Designing a minibinder against ribosomal protein bS6

The target is small ribosomal subunit protein bS6 from Nitrospirota.

Target sequence: MNGYETIFIVKPSLSDEEVAKITEKIKGVIQKAGGEVVVTENWGKKKLAYEVRKEKKGTYLIAHFKGTGTTVSELERSYRLDESIIKFITIKIEDEQLGKTLPARDEKPVSSFRDRESVGGR

Starting binder: GKPNSGLILRITLKNPDSPADRKLFKELSEQIQKNFEREDAEEQKALVSLIRPIFAKNGLKVEVTLEPADEGQ

Modelled complex:
Amino acid sequence: MNGYETIFIVKPSLSDEEVAKITEKIKGVIQKAGGEVVVTENWGKKKLAYEVRKEKKGTYLIAHFKGTGTTVSELERSYRLDESIIKFITIKIEDEQLGKTLPARDEKPVSSFRDRESVGGR
Amino acid sequence: GKPNSGLILRITLKNPDSPADRKLFKELSEQIQKNFEREDAEEQKALVSLIRPIFAKNGLKVEVTLEPADEGQ
Repeated sequence: MNGYETIFIVKPSLSDEEVAKITEKIKGVIQKAGGEVVVTENWGKKKLAYEVRKEKKGTYLIAHFKGTGTTVSELERSYRLDESIIKFITIKIEDEQLGKTLPARDEKPVSSFRDRESVGGR
Repeated sequence: GKPNSGLILRITLKNPDSPADRKLFKELSEQIQKNFEREDAEEQKALVSLIRPIFAKNGLKVEVTLEPADEGQ
């Protein structure tokens, strides 16, 4: 069994309840395909780098799981059948990375930095 | 490949120099590039939205650019 990270983006029009239902569905697909879900996380709505299927935003969902190539194949097949899922990727990760899904909060240094260090502030 | 999209995906590691960070960056970048190369231009653009989060979760800061292959012409 290998560790995997899967990230999928759903339409921003989905309610929190609908997002939770999709998350449970995806966990079920992984489990039925012989995998083990380690963690799931909802990153909320984010602006997309490019418009995707006429959406300018999407809700980001992340899961870490253990499984095989078959697990990944079944998962991605399920993604393609779900009209609410607009993009996804699944990558293999090492056990050391498994379970670490928190976003880096300091990935937005520009806004914080600009406020505290305005051009004339030195 | 290349004739389908004509797009180049560039990912640049911005973290301070660290052997562990460079190794992880390479491993993740290889998988992302393989995913990118299999897609047409529309899906390649869509994939860009997933790249920075992958690195961010691993403590890696990156710059991601998508450029036309013949931009110099």

All structures and binding effects described here are computed estimates that experiments would have to confirm.

Round 1. The starting binder receives Q31E+E43W+P53L+A56L. Q31, in helix 1, lies against target I91 and K92. In helix 2, E43 forms a salt bridge with target K87, P53 rests on target W43 and Y60, and A56 grazes target A104. The combination is predicted to destabilize the complex greatly. L53 additionally reaches target I7, but W43 merely packs against target K87 and F88, and binder E39 also loses its bridge to that lysine. Leaving the charge unpaired may be costly.

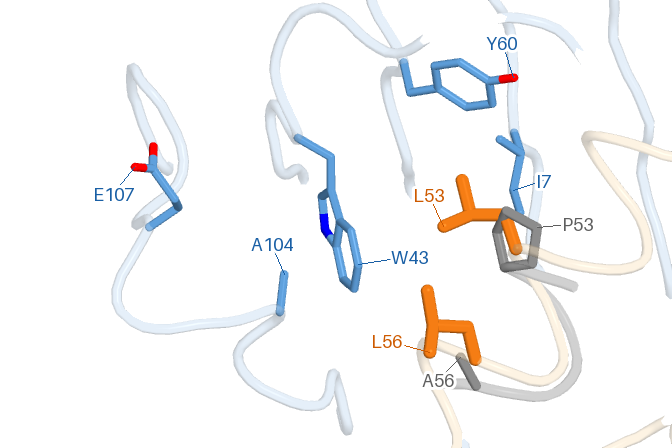
P53L and A56L near target I7, W43 and Y60, with old side chains gray, new ones orange and target residues blue. These views use one predicted model apiece and draw its polar contacts as dashes; a bond that most other predictions lack is treated as absent in the text.

Round 2. Next comes E39R+L47I+L50M+L60M. E39, in a loop, pairs with target K87, and L47 packs against target K87 and I89. L50, in helix 2, sits among target I7, I9, Y60, K87, F88 and I89, while L60 has no steady contact. This is a much poorer predicted binder. The pose shifts, I47 barely reaches the target, M50 loses target Y60, and both salt bridges to target K87 disappear. Charge and packing could each contribute.

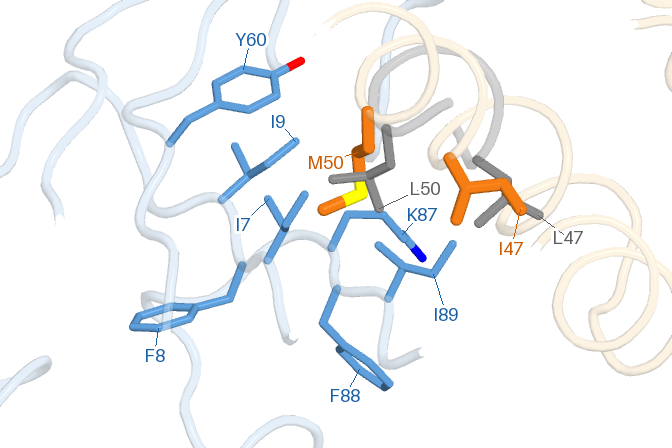
L50M and L47I beside target I7, I9, Y60, K87 and I89.

Round 3. P53A+N58Y changes the proline lying on target W43 and Y60 and a helix 2 asparagine that brushes target Q97. The pair is predicted to destabilize the complex. In a shifted pose, Y58 hydrogen-bonds to target E5, but A53 hardly meets the two aromatic rings, suggesting that alanine is too small here.

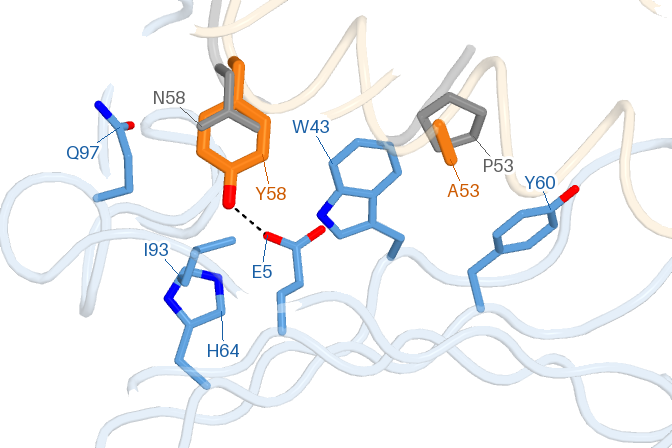
N58Y and P53A near target E5, W43, Y60 and Q97, with the old binder laid onto the new pose.

Round 4. K2P+T65I alters a loop residue near the N-terminus and a residue of strand 2, neither in steady contact with the target. The result is a better predicted binder and becomes the current lead, so both mutations carry forward. Neither new residue makes a steady contact, so the contacts do not explain the gain, although isoleucine generally suits a β-strand.

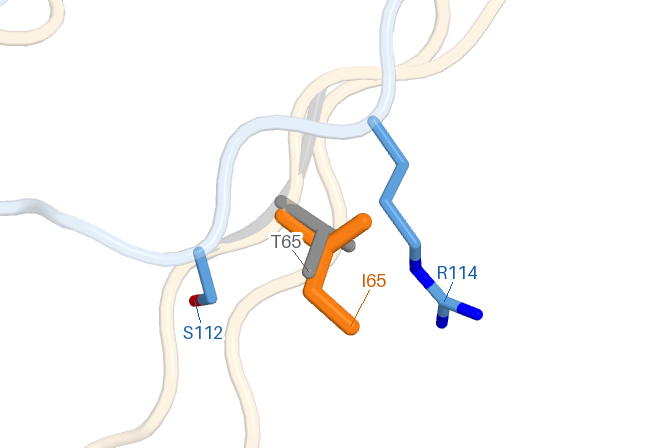
T65I near target S112 and R114, with the old binder laid onto the new pose.

Round 5. I54Y+A56L acts on helix 2, where I54 packs against target I7, I89 and I91 and A56 skims target A104. These mutations are predicted to destabilize the complex relative to the current lead. Y54 trades target I89 for E5, and L56 finds no steady partner. Isoleucine may fit this cluster of aliphatic side chains better than a bulky ring.

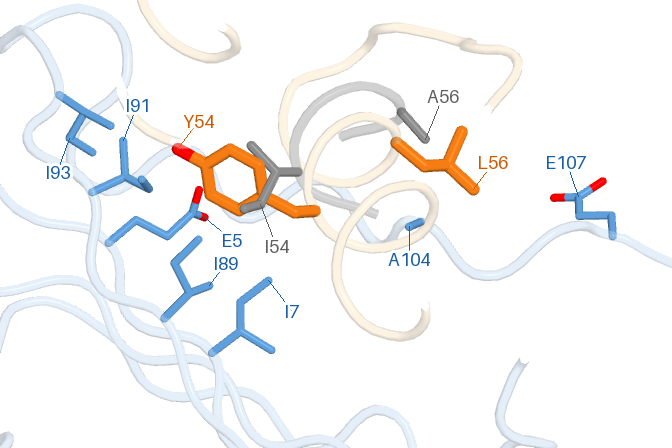
I54Y and A56L with target E5, I7, I89, I91 and A104.

Round 6. In E27D+Q31N+R52Q+I54L, E27 starts near the like charge of target E94, and Q31 hydrogen-bonds to the backbone of target K92. R52 rests on target V110, and I54 on the isoleucine cluster. A poorer predicted binder results. D27 withdraws from the like charge and Q52 keeps its contact, but the shorter N31 loses the hydrogen bond. L54, like tyrosine before it, gives up target I89, hinting that side-chain shape matters here.

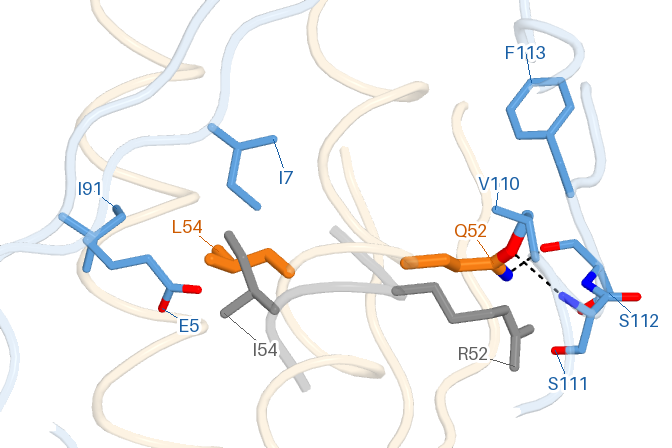
I54L and R52Q near target E5, I7, I91 and V110.

Round 7. P53M+N58R revisits P53, which contacts target W43 in the current lead, and N58, at the edge of target Q97. Predicted stability is essentially unchanged, and the lead stays. M53 extends to target I7, K46 and Y60, and R58 forms a salt bridge with target E5. Binder S49 and K57 each lose a hydrogen bond, however, which may offset those gains.

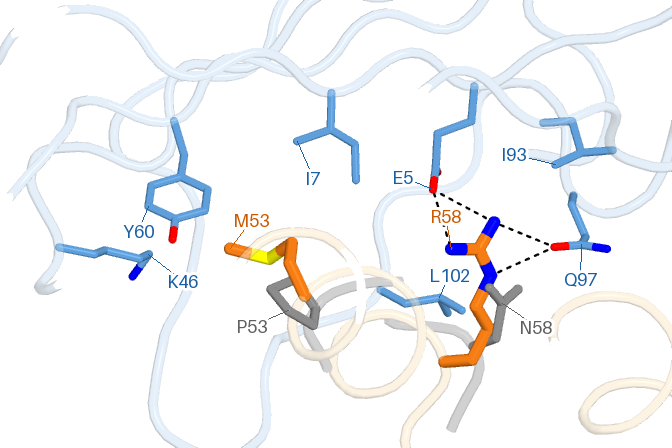
P53M and N58R among target E5, I7, K46, Y60 and Q97.

Round 8. L24V+L50V shortens two leucines: L24 in helix 1, which barely meets target Q97, and L50, nestled in the largely hydrophobic patch around target I7, I9 and I89. The change is predicted to destabilize the complex. V24 has no steady contact, and V50 retains only target I9 and I89. Valine probably leaves the patch underfilled.

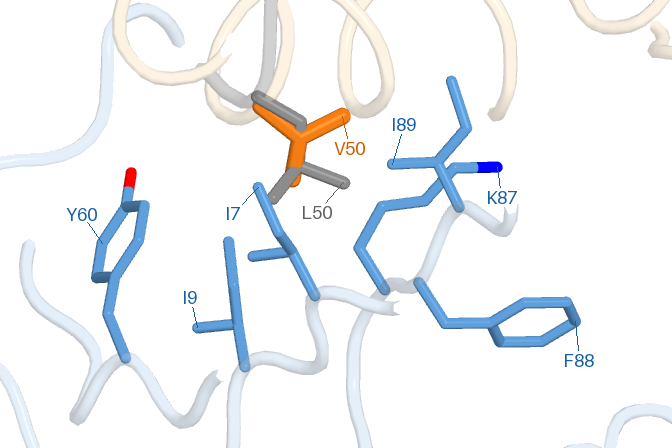
L50V facing target I7, I9, Y60, K87, F88 and I89.

Round 9. The mutations are E43D+K45A+S49N+P68V. E43 bridges to target R53 and K87, and K45 leans on target Y50. S49 touches target L48 and hydrogen-bonds with target A49 and Y60, while P68 has no steady contact. This variant is a poorer predicted binder. A45 still touches target Y50 and N49 adds a hydrogen bond to its backbone, but D43 loses both salt bridges. Aspartate may be too short to reach those charges.

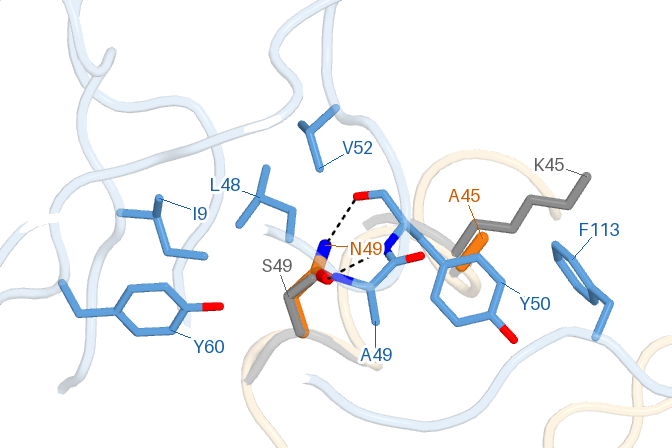
S49N and K45A beside target L48, A49, Y50 and Y60.

Round 10. L24S+L50I returns to the leucine near target Q97 and the leucine in the hydrophobic patch. Together they are predicted to destabilize the complex severely. S24 makes no steady contact, while I50 keeps its neighbors except target Y60. That seems a small loss for so large an effect. Branching close to the backbone may fit poorly at position 50, or serine may weaken helix 1.

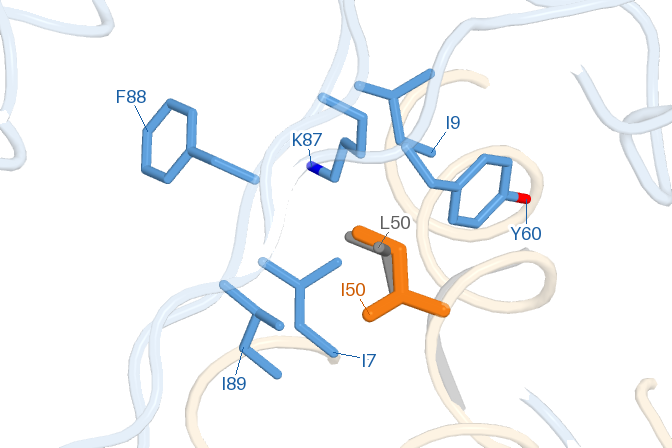
L50I against target I7, I9, Y60, K87, F88 and I89.

Round 11. E39D+L66R changes a salt-bridge partner of target K87 and the strand 2 leucine that packs on target Y50. The design is a far poorer predicted binder. D39 preserves the bridge, whereas R66 has no steady contact and the pose moves. Losing the nonpolar contact with the tyrosine is the likelier cause.

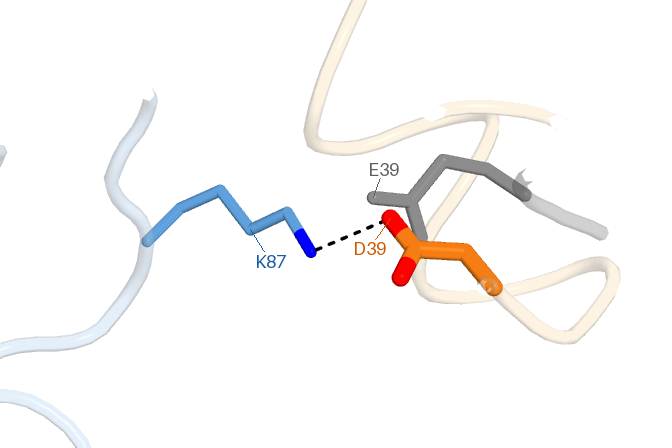
E39D beside target K87.

Round 12. L24Y+L28E replaces two helix 1 leucines that lightly touch target Q97 and I91, respectively. The pair is predicted to destabilize the complex. Y24 now packs on target Q97, E28 only grazes target I91, K92 and I93, and binder K57 loses its hydrogen bond to the backbone of target K100. A carboxylate may be unwelcome beside those isoleucines.

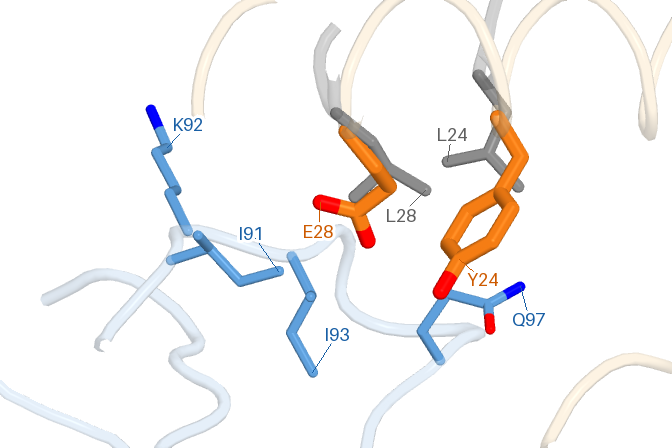
L28E and L24Y near target I91, K92, I93 and Q97.

Round 13. L47Y+L66P involves L47, against target K87 and I89, and L66, against target Y50. The outcome is a much poorer predicted binder. Y47 keeps both neighbors, but P66 loses the tyrosine and the pose shifts. This echoes round 11, again pointing toward L66. Proline also lacks the backbone NH that a strand uses for pairing.

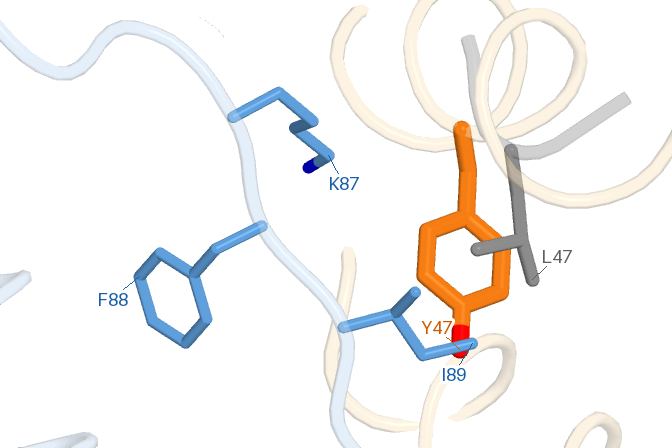
L47Y beside target K87, F88 and I89.

Round 14. N35L+E42Q+A56K+V64I includes N35, which lies on target I89 from helix 1, and A56, which brushes target A104. E42 and V64 have no steady contact. The set is predicted neither to stabilize nor to destabilize the complex appreciably, and is not kept. L35 still lies on target I89 and the others make no steady contact, suggesting that these positions have some latitude.

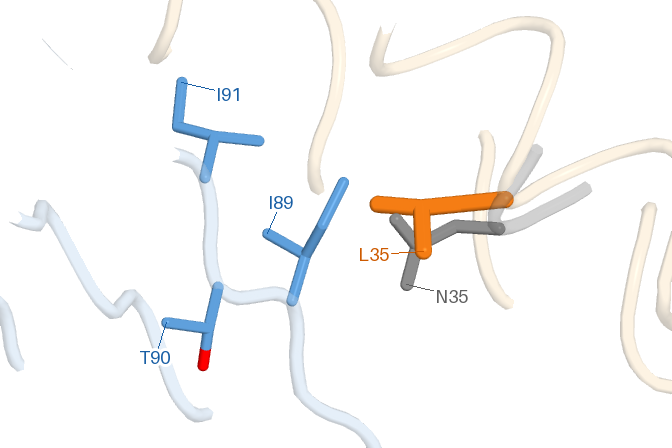
N35L near target I89, T90 and I91.

Round 15. I32L+L50Y pairs a change at I32, a helix 1 residue barely reaching target I89, with another replacement of L50 in the hydrophobic patch. It is predicted to destabilize the complex greatly. No reliable binding arrangement emerges, so new contacts cannot be described. Tyrosine may be too large for the space that leucine fills.

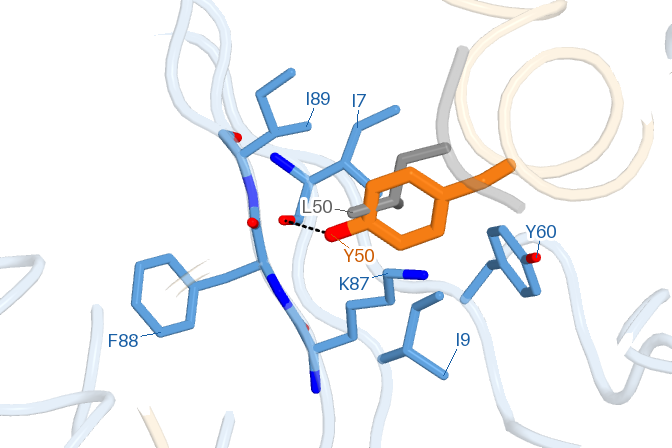
L50Y with target I7, I9, Y60, K87, F88 and I89.

Round 16. V48W+R52T alters helix 2, where V48 contacts target A49, Y50 and F113 and R52 contacts target V110. This gives a poorer predicted binder. W48 keeps its neighbors and adds target S112, while T52 leaves target V110 and only skims P109 and S111. Threonine's short reach and modest helix preference may be responsible, as may the bulk of tryptophan.

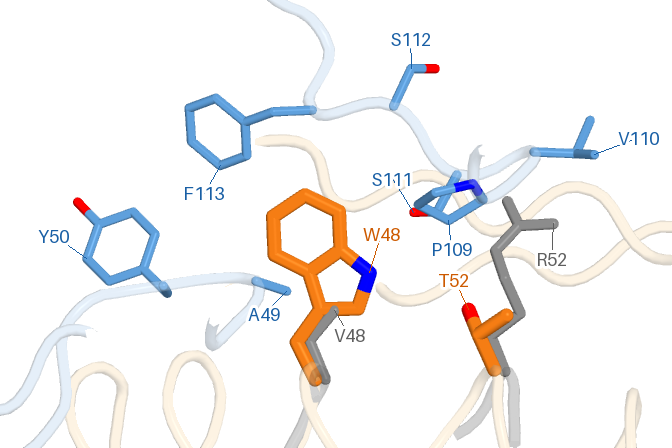
V48W and R52T near target A49, Y50, V110, S112 and F113.

Round 17. E27R+E42I+S49I+L50P covers E27 near target E94, the noncontacting E42, S49 with its hydrogen bond to the backbone of target A49, and L50 in the patch. The variant is a far poorer predicted binder, and its placement on the target is uncertain. Proline could disrupt the middle of helix 2, and isoleucine has no hydroxyl to replace that of serine.

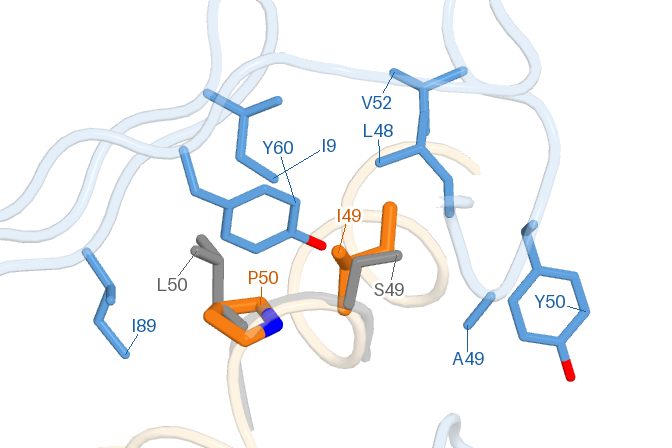
L50P and S49I near target I9, A49, Y60 and I89, with the variant laid onto the earlier design's pose.

Round 18. In K23R+R52L+P53F+E63Q, R52 begins on target V110 and P53 on target W43, while K23 and E63 have no steady contact. The combination is predicted to stabilize the complex, and all four mutations enter the current lead. F53 packs among target I7, W43, K46, Y60 and I62, and L52 meets target F113. R23 still has no steady contact and Q63 only a faint one, but binder V62 gains backbone hydrogen bonds with target S111 and S112. Phenylalanine plausibly fills this aromatic surface better than the smaller residues tried, though its share of the gain is not isolated.

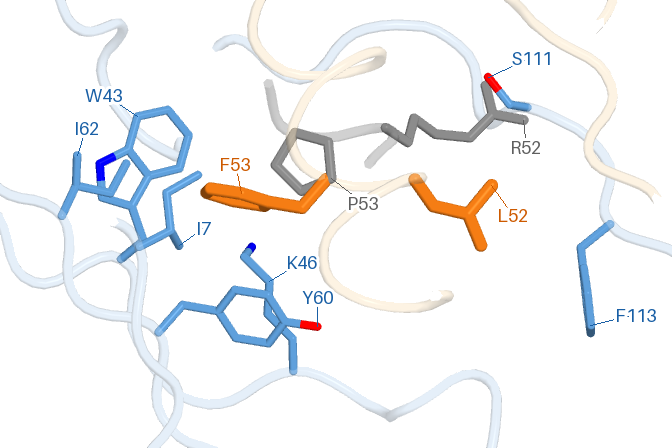
P53F and R52L among target I7, W43, Y60, I62 and F113.

Round 19. A46P+K57E+L60Q+V62A changes A46, against target V52 and K87, and K57, which bridges to target E5 and packs on target W43 and I62. L60 grazes target S111, and V62 bonds through its backbone to target S111 and S112. The set is predicted to destabilize the complex strongly, leaving no dependable pose. E57 would likely repel target E5, and P46 may distort helix 2.

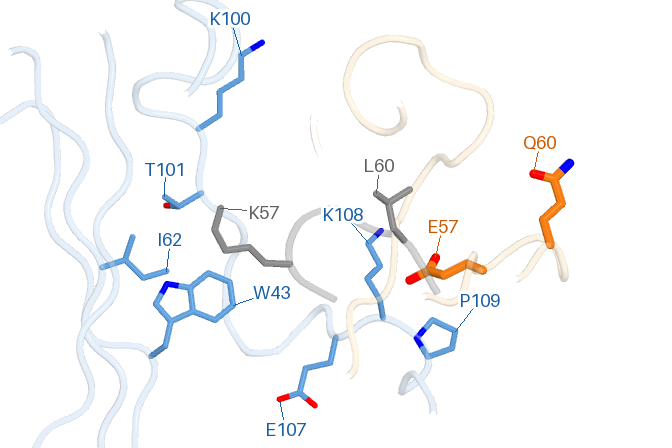
K57E and L60Q near target W43, I62, K100 and T101, with the variant laid onto the earlier design's pose.

The best design overall comes from round 18 and carries K2P+K23R+R52L+P53F+E63Q+T65I. It is a better predicted binder than the start, with a confidently modelled interface.

Final binder: GPPNSGLILRITLKNPDSPADRRLFKELSEQIQKNFEREDAEEQKALVSLILFIFAKNGLKVQVILEPADEGQ

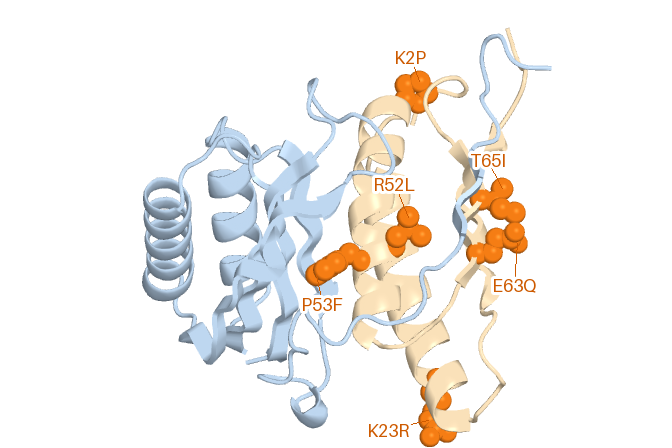
The whole final complex, with the target pale blue, the binder pale orange and side chains that differ from the start as orange spheres.

For this target, the predictions favor a nonpolar face on binder helix 2. They favor leucine at position 50, over target I7, I9 and I89, since every variant replacing it fares worse. Position 53 appears to suit a large aromatic side chain against target W43 and Y60, position 54 an isoleucine against target I7, I89 and I91, and position 52 a leucine beside target F113.

Around that face, the favored design has acidic residues at 39 and 43 for target K87, preferably glutamate at 43, and lysine at 57 for target E5. Binder Q31 and S49 hydrogen-bond to the target's backbone. Binder strand 2 pairs with target S112, R114 and R116 through the backbones of V62, V64 and L66, and L66 also covers target Y50 and F113.

The predictions argue against resizing or reshaping L50, reversing the charges facing target K87 or E5, placing arginine or proline at 66, and adding prolines at 46 or 50. Every round changes several residues together, so these preferences remain inferences.